An antibody that recognises this protein has to solve several chemical problems on one small surface. The site brings together a strand edge with exposed backbone, a helix whose face mixes greasy and polar side chains, and loops that carry both positive and negative charge. Greasy contact alone would leave the polar groups unsatisfied, while a purely polar surface would waste the hydrophobic patches. The target is a bacterial PTS EIIA type-4 domain-containing protein, a member of a family that takes part in phosphorylation-coupled sugar uptake. Every structure and every change in binding described here comes from computation, not from an experiment.

The target sequence is: MTGIVICHKSLAFDLIETASTILGHKEDLHGFSNEKITTEEAVTQIKSLIKTIGDPENVVFMVDLQGGNCWTIAKILTRSHSGYFVLSGVNLPMIFSFLTKKNQLSALDLIHTIEKDAHRGILLEP

The starting antibody Fv, heavy and then light variable domain, is: VH: DVKLVESGGGLVKLGGSLKLSCAASGFTFSKYAMSWVRQTPEKRLELVATINKNGKPLYHPDTMKGRFTISRDNAKNTLYLQMSSLKSEDTALYYCARLSIYLGFSIDYWGQGTTLTVSS VL: DVVMTQTPLSLPVSLGDPASISCRSSQSALYSGNIYLLHWYLQKPGQSPKLLIYKASNRFSGVPDKFSGSGSGTDFTLKISRVEAEDQGVYFCSQSHVGKSTFGGGTKLEIK

The two are predicted to dock like this:
């Protein structure tokens, strides 16, 4: 499973670097920003990244905001490939779950697991 | 330590063929895209070909298309360049190069190179 | 086709003086956000090239902080704050796009 984080500004890169610093690796995880490029340019660049990675059968796009531009970019990429998935509302728990569990779970089980772990990382406490 | 060792260079006549090899060690070869880059007698650097980790070629310049074939054997940790229909302008030092996606698709390690000389 | 133009082609420098090398691309090096796929390599005499600066301004592992990169869009600069004898060689800029690398013509730095 390959993960591609797509966010506004530098957020994708900062999330990945934070996770990499704590976990000691960022294998199969890549960042992208929609800043200063059109949706079409972003889709072209990400298709090129996917080719360079090795045309993985499964990709999960982790985006900042559902319905936003990063989400739109990811949805366009999924239209032609049944093994590509989109998760919005990316956070550190989602990325930690991906990096720690990607080699232990099937693609479908991994996607559902990282979604659940993202929610579990959001707790209201006194 | 990352190590890239090219071999198979030599003197070849115009129109001839030659296969270059690059032995990789010190890293998980099957996880990296690789390139061949050549340095001409004028010291100019030119990309020859790029291949992804799964053995699919990503790029060949138009001047080399159909004459040069990049390939790899991940079980042997080896990168190859099959060259045919050689021309005098193919005379160069050929480097094996490892690409780093995380460093912006830069070449983070180069071999020492192997020399191809094409003579009339 | 991307064309990379380096200036100057030859750069004689007094020991201890600063040096500056310019690189201009015919096409923007922008990848995404503020990330530019513009890199600098140093080829010392008799050696293969080695990565010096990646993504315009990031020093590769083991590269001294006297080397700094800057720029955006199509115009980039490599600076050396204090030139020493071991800094002699040919400096290449390069722009990469997915599996395709284009190189400048090189700048030969020599102690005069």
């Amino acid at each position: 499973m390959t993960g591609i984080v797509i966010c506004h500004k530098s957020l994708a890169f900062d999330l990945i670097e934070t996770a990499s610093t704590i976990l000691g690796h960022k294998e199969d995880l890549h960042g992208f920003s929609n800043e200063k490029i059109t949706t079409e340019e972003a889709v072209t660049q990400i298709k090129s990244l996917i080719k360079t990675i090795g045309d993985p059968e499964n990709v999960v796009f982790m985006v900042d905001l559902q319905g936003g531009n990063c989400w739109t970019i990811a949805k366009i990429l999924t239209r032609s490939h049944s093994g590509y998935f989109v998760l919005s509302g990316v956070n550190l728990p989602m990325i930690f779950s991906f990096l720690t569990k990607k080699n232990q779970l099937s693609a479908l089980d991994l996607i559902h697991t990282i979604e659940k772990d993202a929610h579990r990382g959001i707790l209201l406490e006194p | 330590d990352v190590k890239l060792v090219e071999s198979g260079g030599g003197l070849v006549k115009l129109g001839g063929s030659l296969k270059l090899s690059c032995a990789a060690s010190g890293f998980t070869f099957s996880k990296y895209a690789m390139s061949w880059v050549r340095q001409t007698p004028e010291k100019r650097l030119e990309l020859v070909a790029t291949i992804n980790k799964n053995g699919k070629p990503l790029y060949h310049p138009d001047t080399m298309k159909g004459r040069f074939t990049i390939s790899r054997d991940n079980a042997k940790n080896t990168l190859y360049l099959q060259m045919s229909s050689l021309k005098s302008e193919d005379t160069a030092l050929y480097y094996c190069a490892r690409l780093s996606i995380y460093l912006g698709f830069s070449i983070d390690y180069w071999g020492q190179g192997t020399t191809l000389t094409v003579s009339s | 086709d991307v064309v990379m133009t380096q200036t100057p082609l030859s750069l004689p420098v007094s020991l201890g003086d600063p040096a500056s090398i310019s690189c201009r691309s015919s096409q923007s090096a922008l990848y995404s956000g503020n990330i530019y796929l513009l890199h600098w390599y140093l080829q010392k005499p008799g050696q293969s090239p080695k990565l010096l600066i990646y993504k315009a301004s990031n020093r590769f592992s083991g590269v001294p902080d006297k080397f700094s990169g800057s720029g955006s869009g199509t115009d980039f600069t490599l600076k050396i704050s204090r030139v020493e004898a071991e800094d002699q060689g040919v400096y290449f800029c390069s722009q990469s796009h997915v599996g395709k690398s284009t190189f400048g013509g090189g700048t030969k730095l020599e102690i005069k």

Residues are numbered sequentially along each chain. Binder residues carry the prefix H: (heavy) or L: (light), and residues without a prefix belong to the target. In the starting model, H:K31 and H:K56 form salt bridges with E27 and D55. The third heavy-chain loop places H:I101, H:Y102 and H:F105 along the strand and helix, and the first light-chain loop, L:L30 to L:I35, covers F13, F32, S33 and the E35–I37 loop.

Following H:Y102→M, the modelled complex shows markedly impaired binding, and the starting design remains the current lead. H:Y102, in the third heavy-chain loop, hydrogen-bonds through its side chain to the backbone of K26 and L29 and lies against K26 and H30. The methionine is not placed with confidence. A likely reason is that its flexible, nonpolar chain cannot replace the tyrosine's hydrogen bonds.

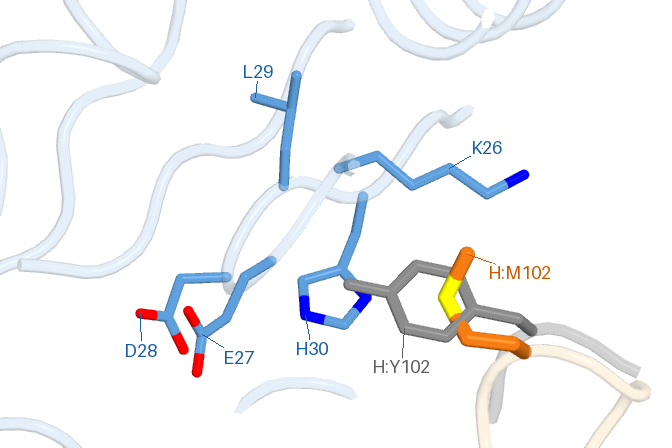
H:Y102→M beside target residues K26, L29 and H30, with the old side chain in gray, the new one in orange and the target in blue. Dashes in these pictures mark polar contacts in a single prediction; a bond that most other predictions lack is treated as absent in the text.

Computed for H:I101→M + H:Y102→F: much weaker binding to the target. The current lead is unchanged. H:I101 sits next to H:Y102 and packs against T52 and I53, and in this variant neither new side chain has a trustworthy position. Phenylalanine keeps the ring but lacks the hydroxyl, which may matter here, although the pair alone cannot show which mutation does the harm.

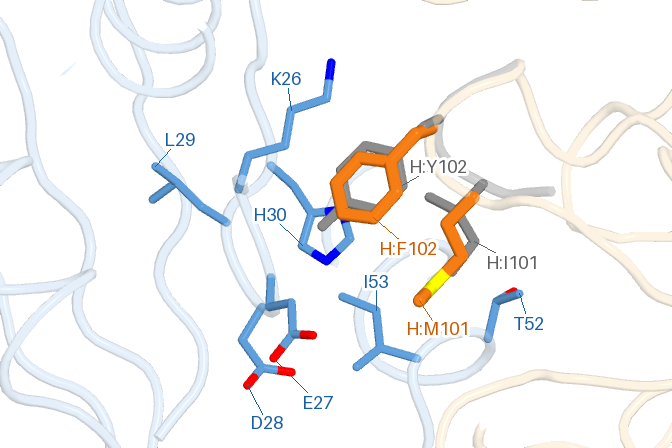
H:I101→M and H:Y102→F, with K26, L29, H30, T52 and I53 of the target.

In terms of binding the target, L:Y31→V presumably makes the binder far inferior to the current lead, which stays in place. L:Y31, in the first light-chain loop, packs against F32 and Q45. The model offers no reliable placement for the valine. It is much smaller and has no aromatic ring, so it probably covers these two residues poorly.

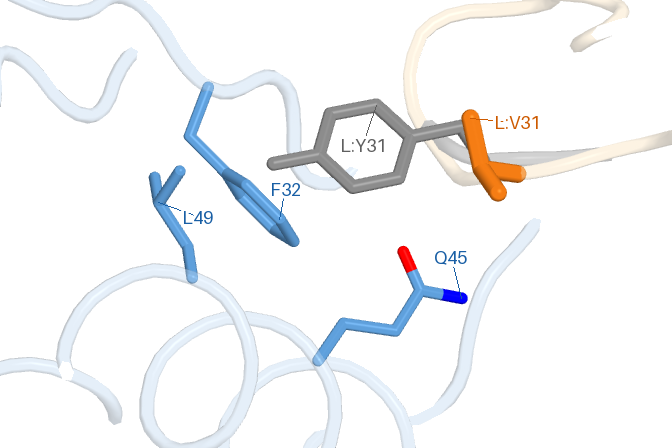
L:Y31→V near target residues F32, Q45 and L49.

Relative to the current lead, H:F105→H is predicted to bind much worse, and it is not carried forward. H:F105 lies in the third heavy-chain loop and packs on L49 and T52 of the helix. Once histidine replaces it, the contact can no longer be modelled with confidence. The imidazole ring is more polar than a phenyl ring, which plausibly suits the greasy side chain of L49 less well.

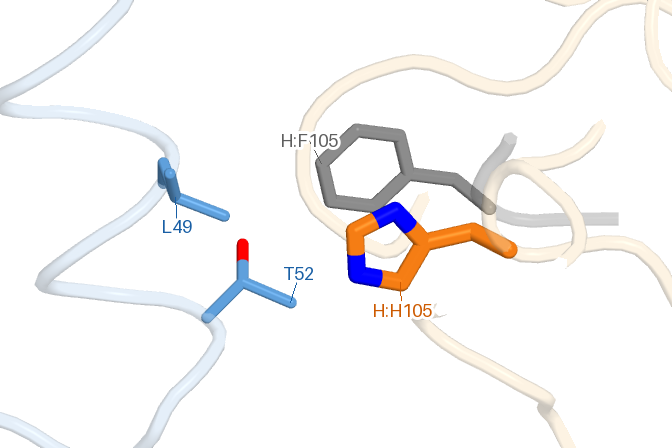
H:F105→H facing L49 and T52 on the target helix.

Following L:Y31→D, the complex is predicted to show severely impaired binding, so the current lead stands. The tyrosine's packing on F32 and Q45 gives way to an aspartate with no dependable position. A short, negatively charged side chain is presumably a poor partner for the aromatic F32.

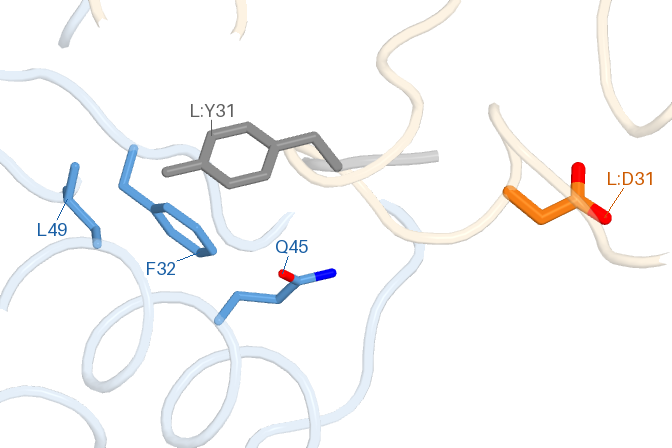
L:Y31→D laid onto the earlier design's pose, with F32, Q45 and L49 of the target.

Computed for H:Y102→S: weaker binding to the target, and the current lead is retained. Serine keeps a hydroxyl group but loses the ring, and it makes no lasting contact with the target. The hydrogen bonds to the backbone of K26 and L29 disappear, as does the packing on K26 and H30. The side chain is probably too short to do the tyrosine's work.

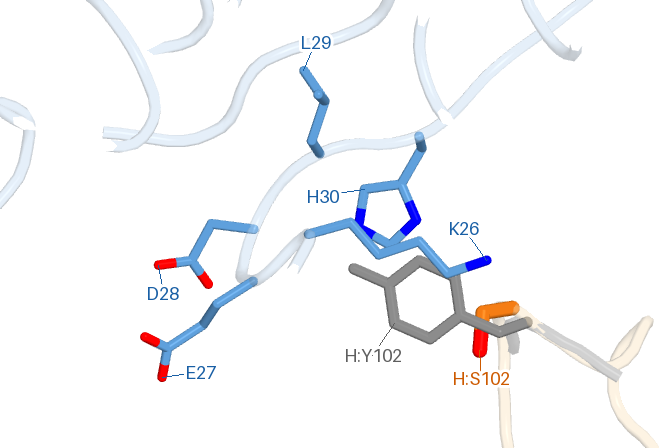
H:Y102→S in the region of K26, L29 and H30.

In terms of binding the target, H:Y102→F on its own presumably makes the binder far inferior to the current lead, which is kept. This variant separates the mutation from the earlier pair and shows that it is predicted to be harmful alone. Phenylalanine differs from tyrosine only by the missing hydroxyl, and its pose is uncertain. The lost hydrogen bonds to the backbone of K26 and L29 are the likeliest cause.

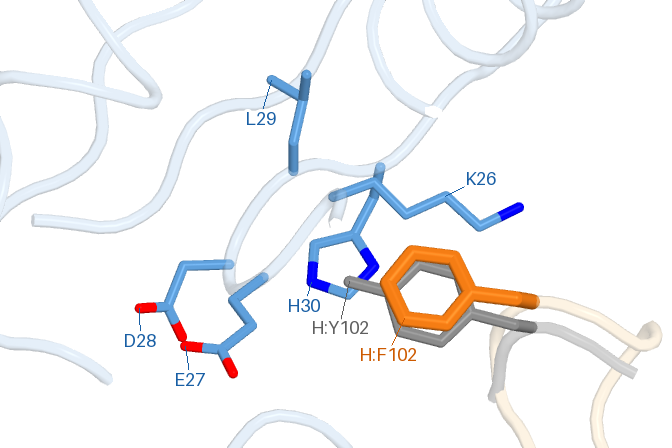
H:Y102→F alone, with target residues K26, L29 and H30.

Relative to the current lead, H:K53→R is predicted to bind better, and it becomes the new lead. H:K53, in the second heavy-chain loop, packs on I53. The arginine keeps that packing and adds a side-chain hydrogen bond to the backbone of I53, while the backbone of L:L30 gains a hydrogen bond to Q45. Arginine's larger, hydrogen-bonding head group may account for the gain at I53.

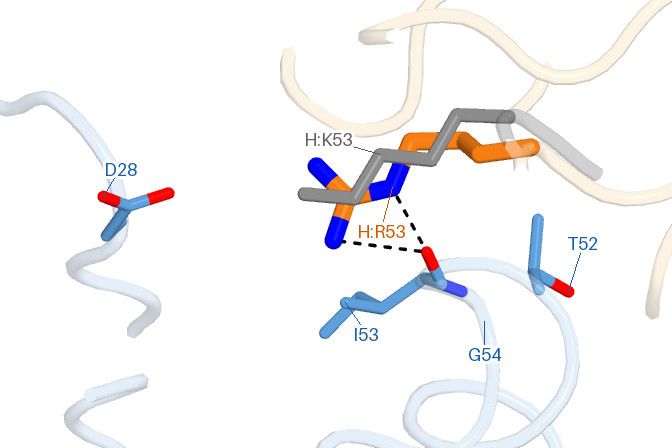
H:K53→R against T52, I53 and G54 of the target.

Following L:S32→R, the modelled complex shows strongly impaired binding, and the lead with H:R53 is kept. L:S32 is a small residue in the first light-chain loop that packs on F32 and S33. The arginine has no confidently predicted position. Its long, charged side chain is probably hard to fit where a serine sat.

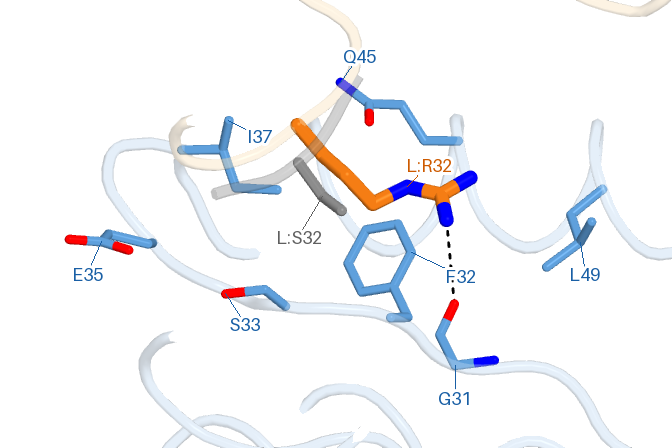
L:S32→R among target residues F32, S33, E35 and I37.

Computed for L:I35→L: weaker binding to the target, with no change of lead. L:I35, at the end of the first light-chain loop's contact stretch, packs on F13, and so does the leucine. The two side chains are equally greasy and differ only in where they branch, so shape may matter here, but the contacts themselves do not explain the loss.

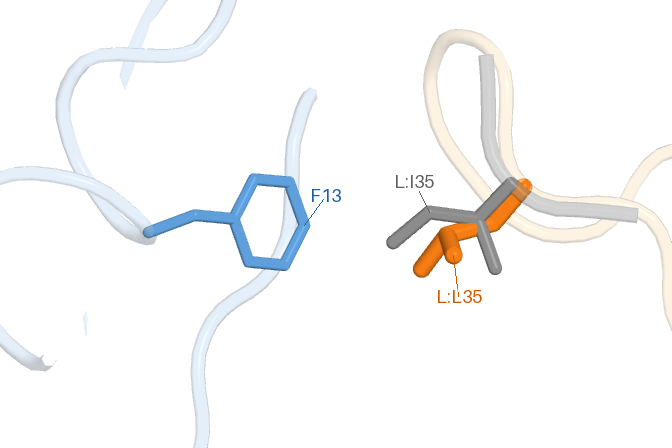
L:I35→L packing on target F13.

In terms of binding the target, H:R53→F presumably makes the binder far inferior to the current lead, so the arginine stays. It packs on I53 and hydrogen-bonds to that residue's backbone, whereas the phenylalanine cannot be placed reliably. A nonpolar ring offers no side-chain hydrogen bond, which probably contributes to the loss.

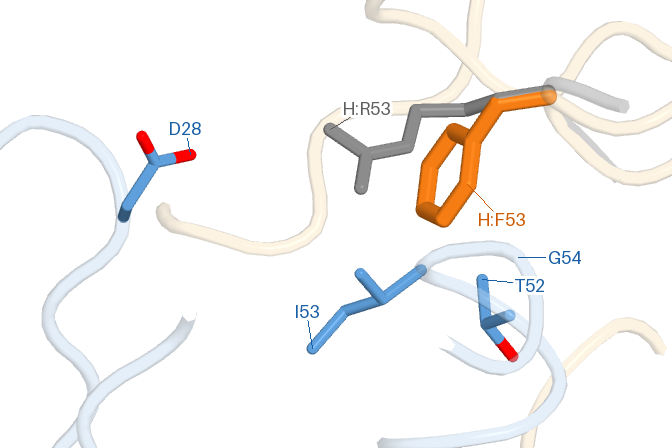
H:R53→F laid onto the earlier design's pose, with T52, I53 and G54 of the target.

Relative to the current lead, L:Y31→I is predicted to bind much worse, and the tyrosine is retained. Its contacts with F32 and Q45 are replaced by an isoleucine whose position is unresolved. Isoleucine is bulkier than valine and still greasy, so hydrophobic character alone seems insufficient here, and the missing aromatic ring is a reasonable suspect.

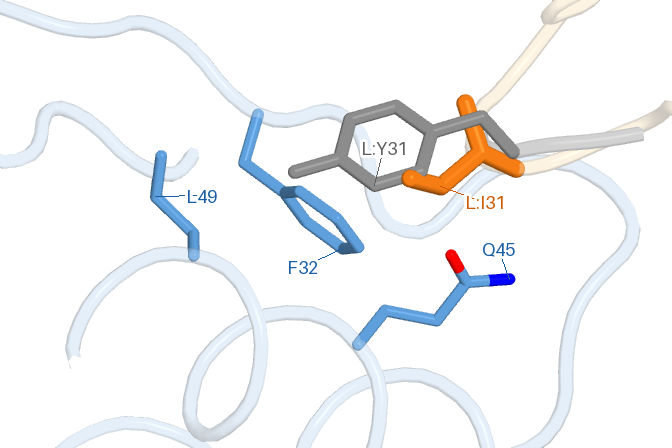
L:Y31→I laid onto the earlier design's pose, near F32, Q45 and L49.

Following H:N54→V, the complex shows improved binding in the prediction, and this variant becomes the current lead. H:N54, beside H:R53 in the second heavy-chain loop, packs on G54 and makes a side-chain hydrogen bond to its backbone. Valine keeps the packing but gives up the hydrogen bond. The listed contacts therefore do not explain the gain; at most, they suggest that this hydrogen bond is dispensable.

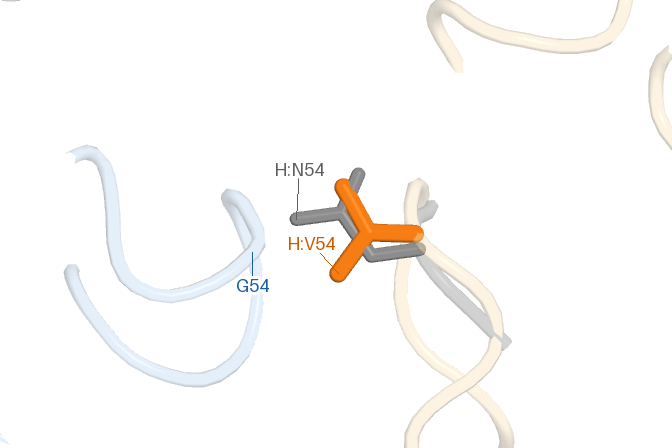
H:N54→V against target G54.

Computed for L:V98→Q + L:G99→A: tighter binding to the target, and the pair is carried forward as the new lead. Both residues are in the third light-chain loop. L:V98 makes only slight contact with S48, and L:G99 makes no lasting contact. After the change, L:Q98 hydrogen-bonds to Q45 and L:A99 lightly touches S48. A polar glutamine plausibly suits the polar Q45, but the two mutations are not separated, so the gain belongs to the pair.

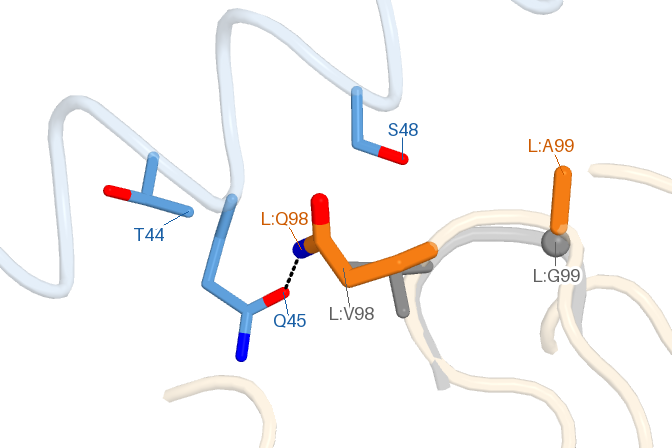
L:V98→Q and L:G99→A beside T44, Q45 and S48 on the target helix.

In terms of binding the target, L:S32→Y presumably makes the binder inferior to the current lead, which is unchanged. The tyrosine keeps the serine's packing on F32 and S33 and adds I37. In the same model, however, L:L30 loses its packing on K36 and L:I35 loses F13. The larger side chain probably disturbs its neighbours, at a cost greater than the added contact.

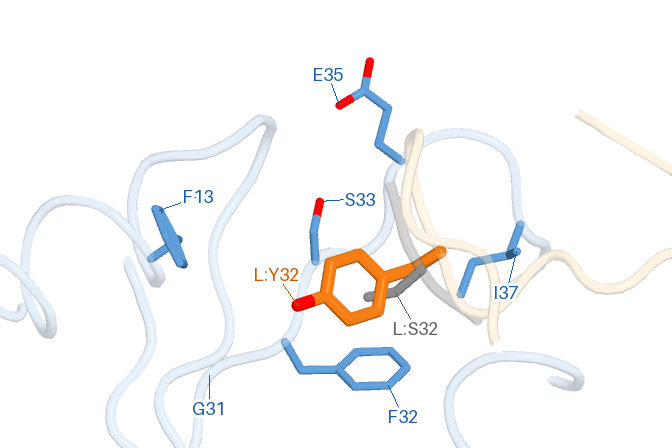
L:S32→Y with target residues F13, F32, S33 and I37.

Relative to the current lead, H:K31→Y + H:R53→Q is predicted to bind much worse, and neither mutation is kept. H:K31, in the first heavy-chain loop, forms a salt bridge with E27, and H:R53 packs on I53. Neither replacement has a confident pose. Tyrosine lacks the positive charge needed to pair with E27, a plausible part of the loss, but the shares of the two mutations cannot be told apart.

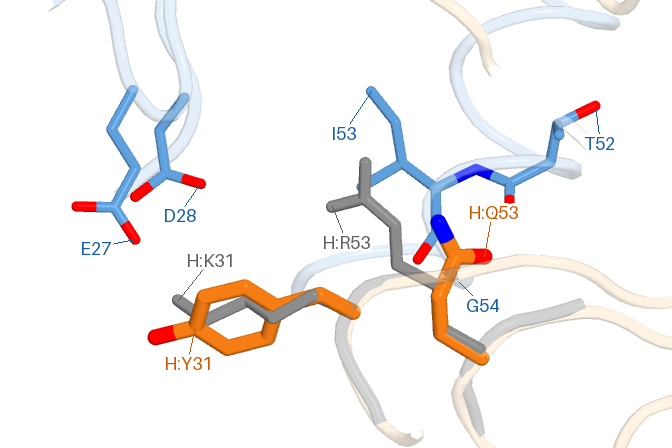
H:K31→Y and H:R53→Q laid onto the earlier design's pose, with E27, I53 and G54 of the target.

Following L:N58→D + L:S101→T, the modelled complex shows essentially unchanged binding, and the current lead is kept. L:N58 is in the second light-chain loop and L:S101 in the third. Neither residue makes lasting contact with the target before or after the change, which is consistent with the small effect.

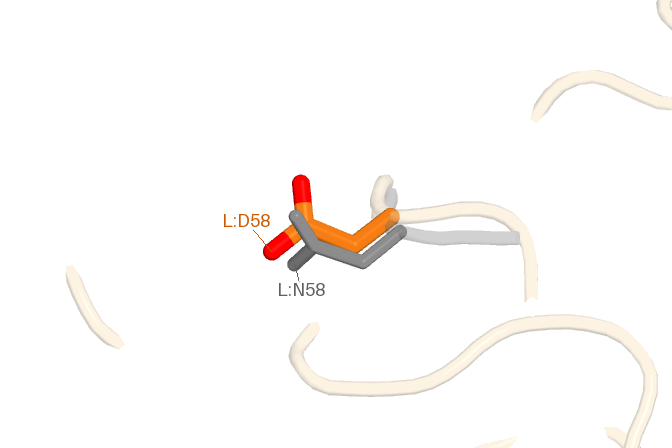
L:N58→D, with no target residue close enough to be drawn.

The best design overall therefore combines H:K53→R, H:N54→V, L:V98→Q and L:G99→A, and it is predicted to bind far better than the starting antibody. Its sequence, heavy and then light, is: VH: DVKLVESGGGLVKLGGSLKLSCAASGFTFSKYAMSWVRQTPEKRLELVATINRVGKPLYHPDTMKGRFTISRDNAKNTLYLQMSSLKSEDTALYYCARLSIYLGFSIDYWGQGTTLTVSS VL: DVVMTQTPLSLPVSLGDPASISCRSSQSALYSGNIYLLHWYLQKPGQSPKLLIYKASNRFSGVPDKFSGSGSGTDFTLKISRVEAEDQGVYFCSQSHQAKSTFGGGTKLEIK

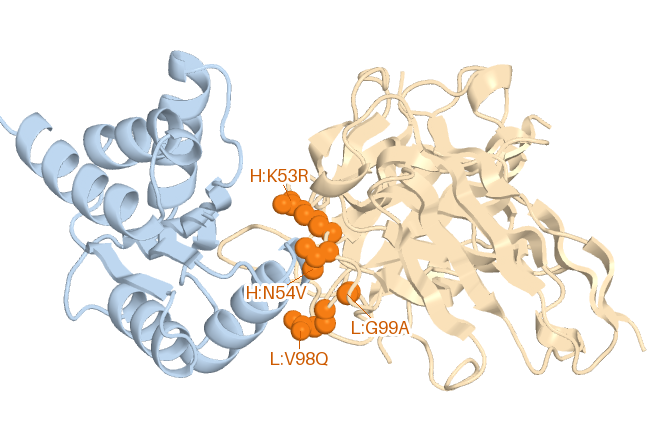
The whole final complex, with the target in pale blue, the binder in pale orange and the side chains that differ from the start as orange spheres.

Taken together, the predictions favor a binder that matches each part of this site with its own chemistry. Along the strand near K26 and L29, they favor tyrosine at H:102: phenylalanine, serine and methionine each lose its combination of ring and hydroxyl, and all are predicted to bind worse. Against F32 and Q45 they favor tyrosine at L:31 over valine, isoleucine or aspartate. On the helix, a greasy aromatic at H:105 is preferred to histidine over L49 and T52.

Close to I53, arginine at H:53 is favored over lysine and phenylalanine. Its hydrogen bond to the I53 backbone is absent from the final model, though, so the packing is the steadier feature. Next to it, valine at H:54 is favored over asparagine against G54, for reasons the contacts leave open. At L:32 a small residue is preferred, since both arginine and tyrosine are predicted to cost binding, and at L:35 isoleucine is preferred to leucine against F13.

Some lessons remain tentative. Glutamine at L:98 offers a polar partner for Q45, but it was tested only together with alanine at L:99. The salt bridges from H:K31 to E27 and from H:K56 to D55 look worth keeping on grounds of charge, yet the first was altered only alongside H:R53 and the second never. What the predictions advise against most clearly is removing the tyrosine at H:102 or L:31, or crowding L:32 with a large side chain.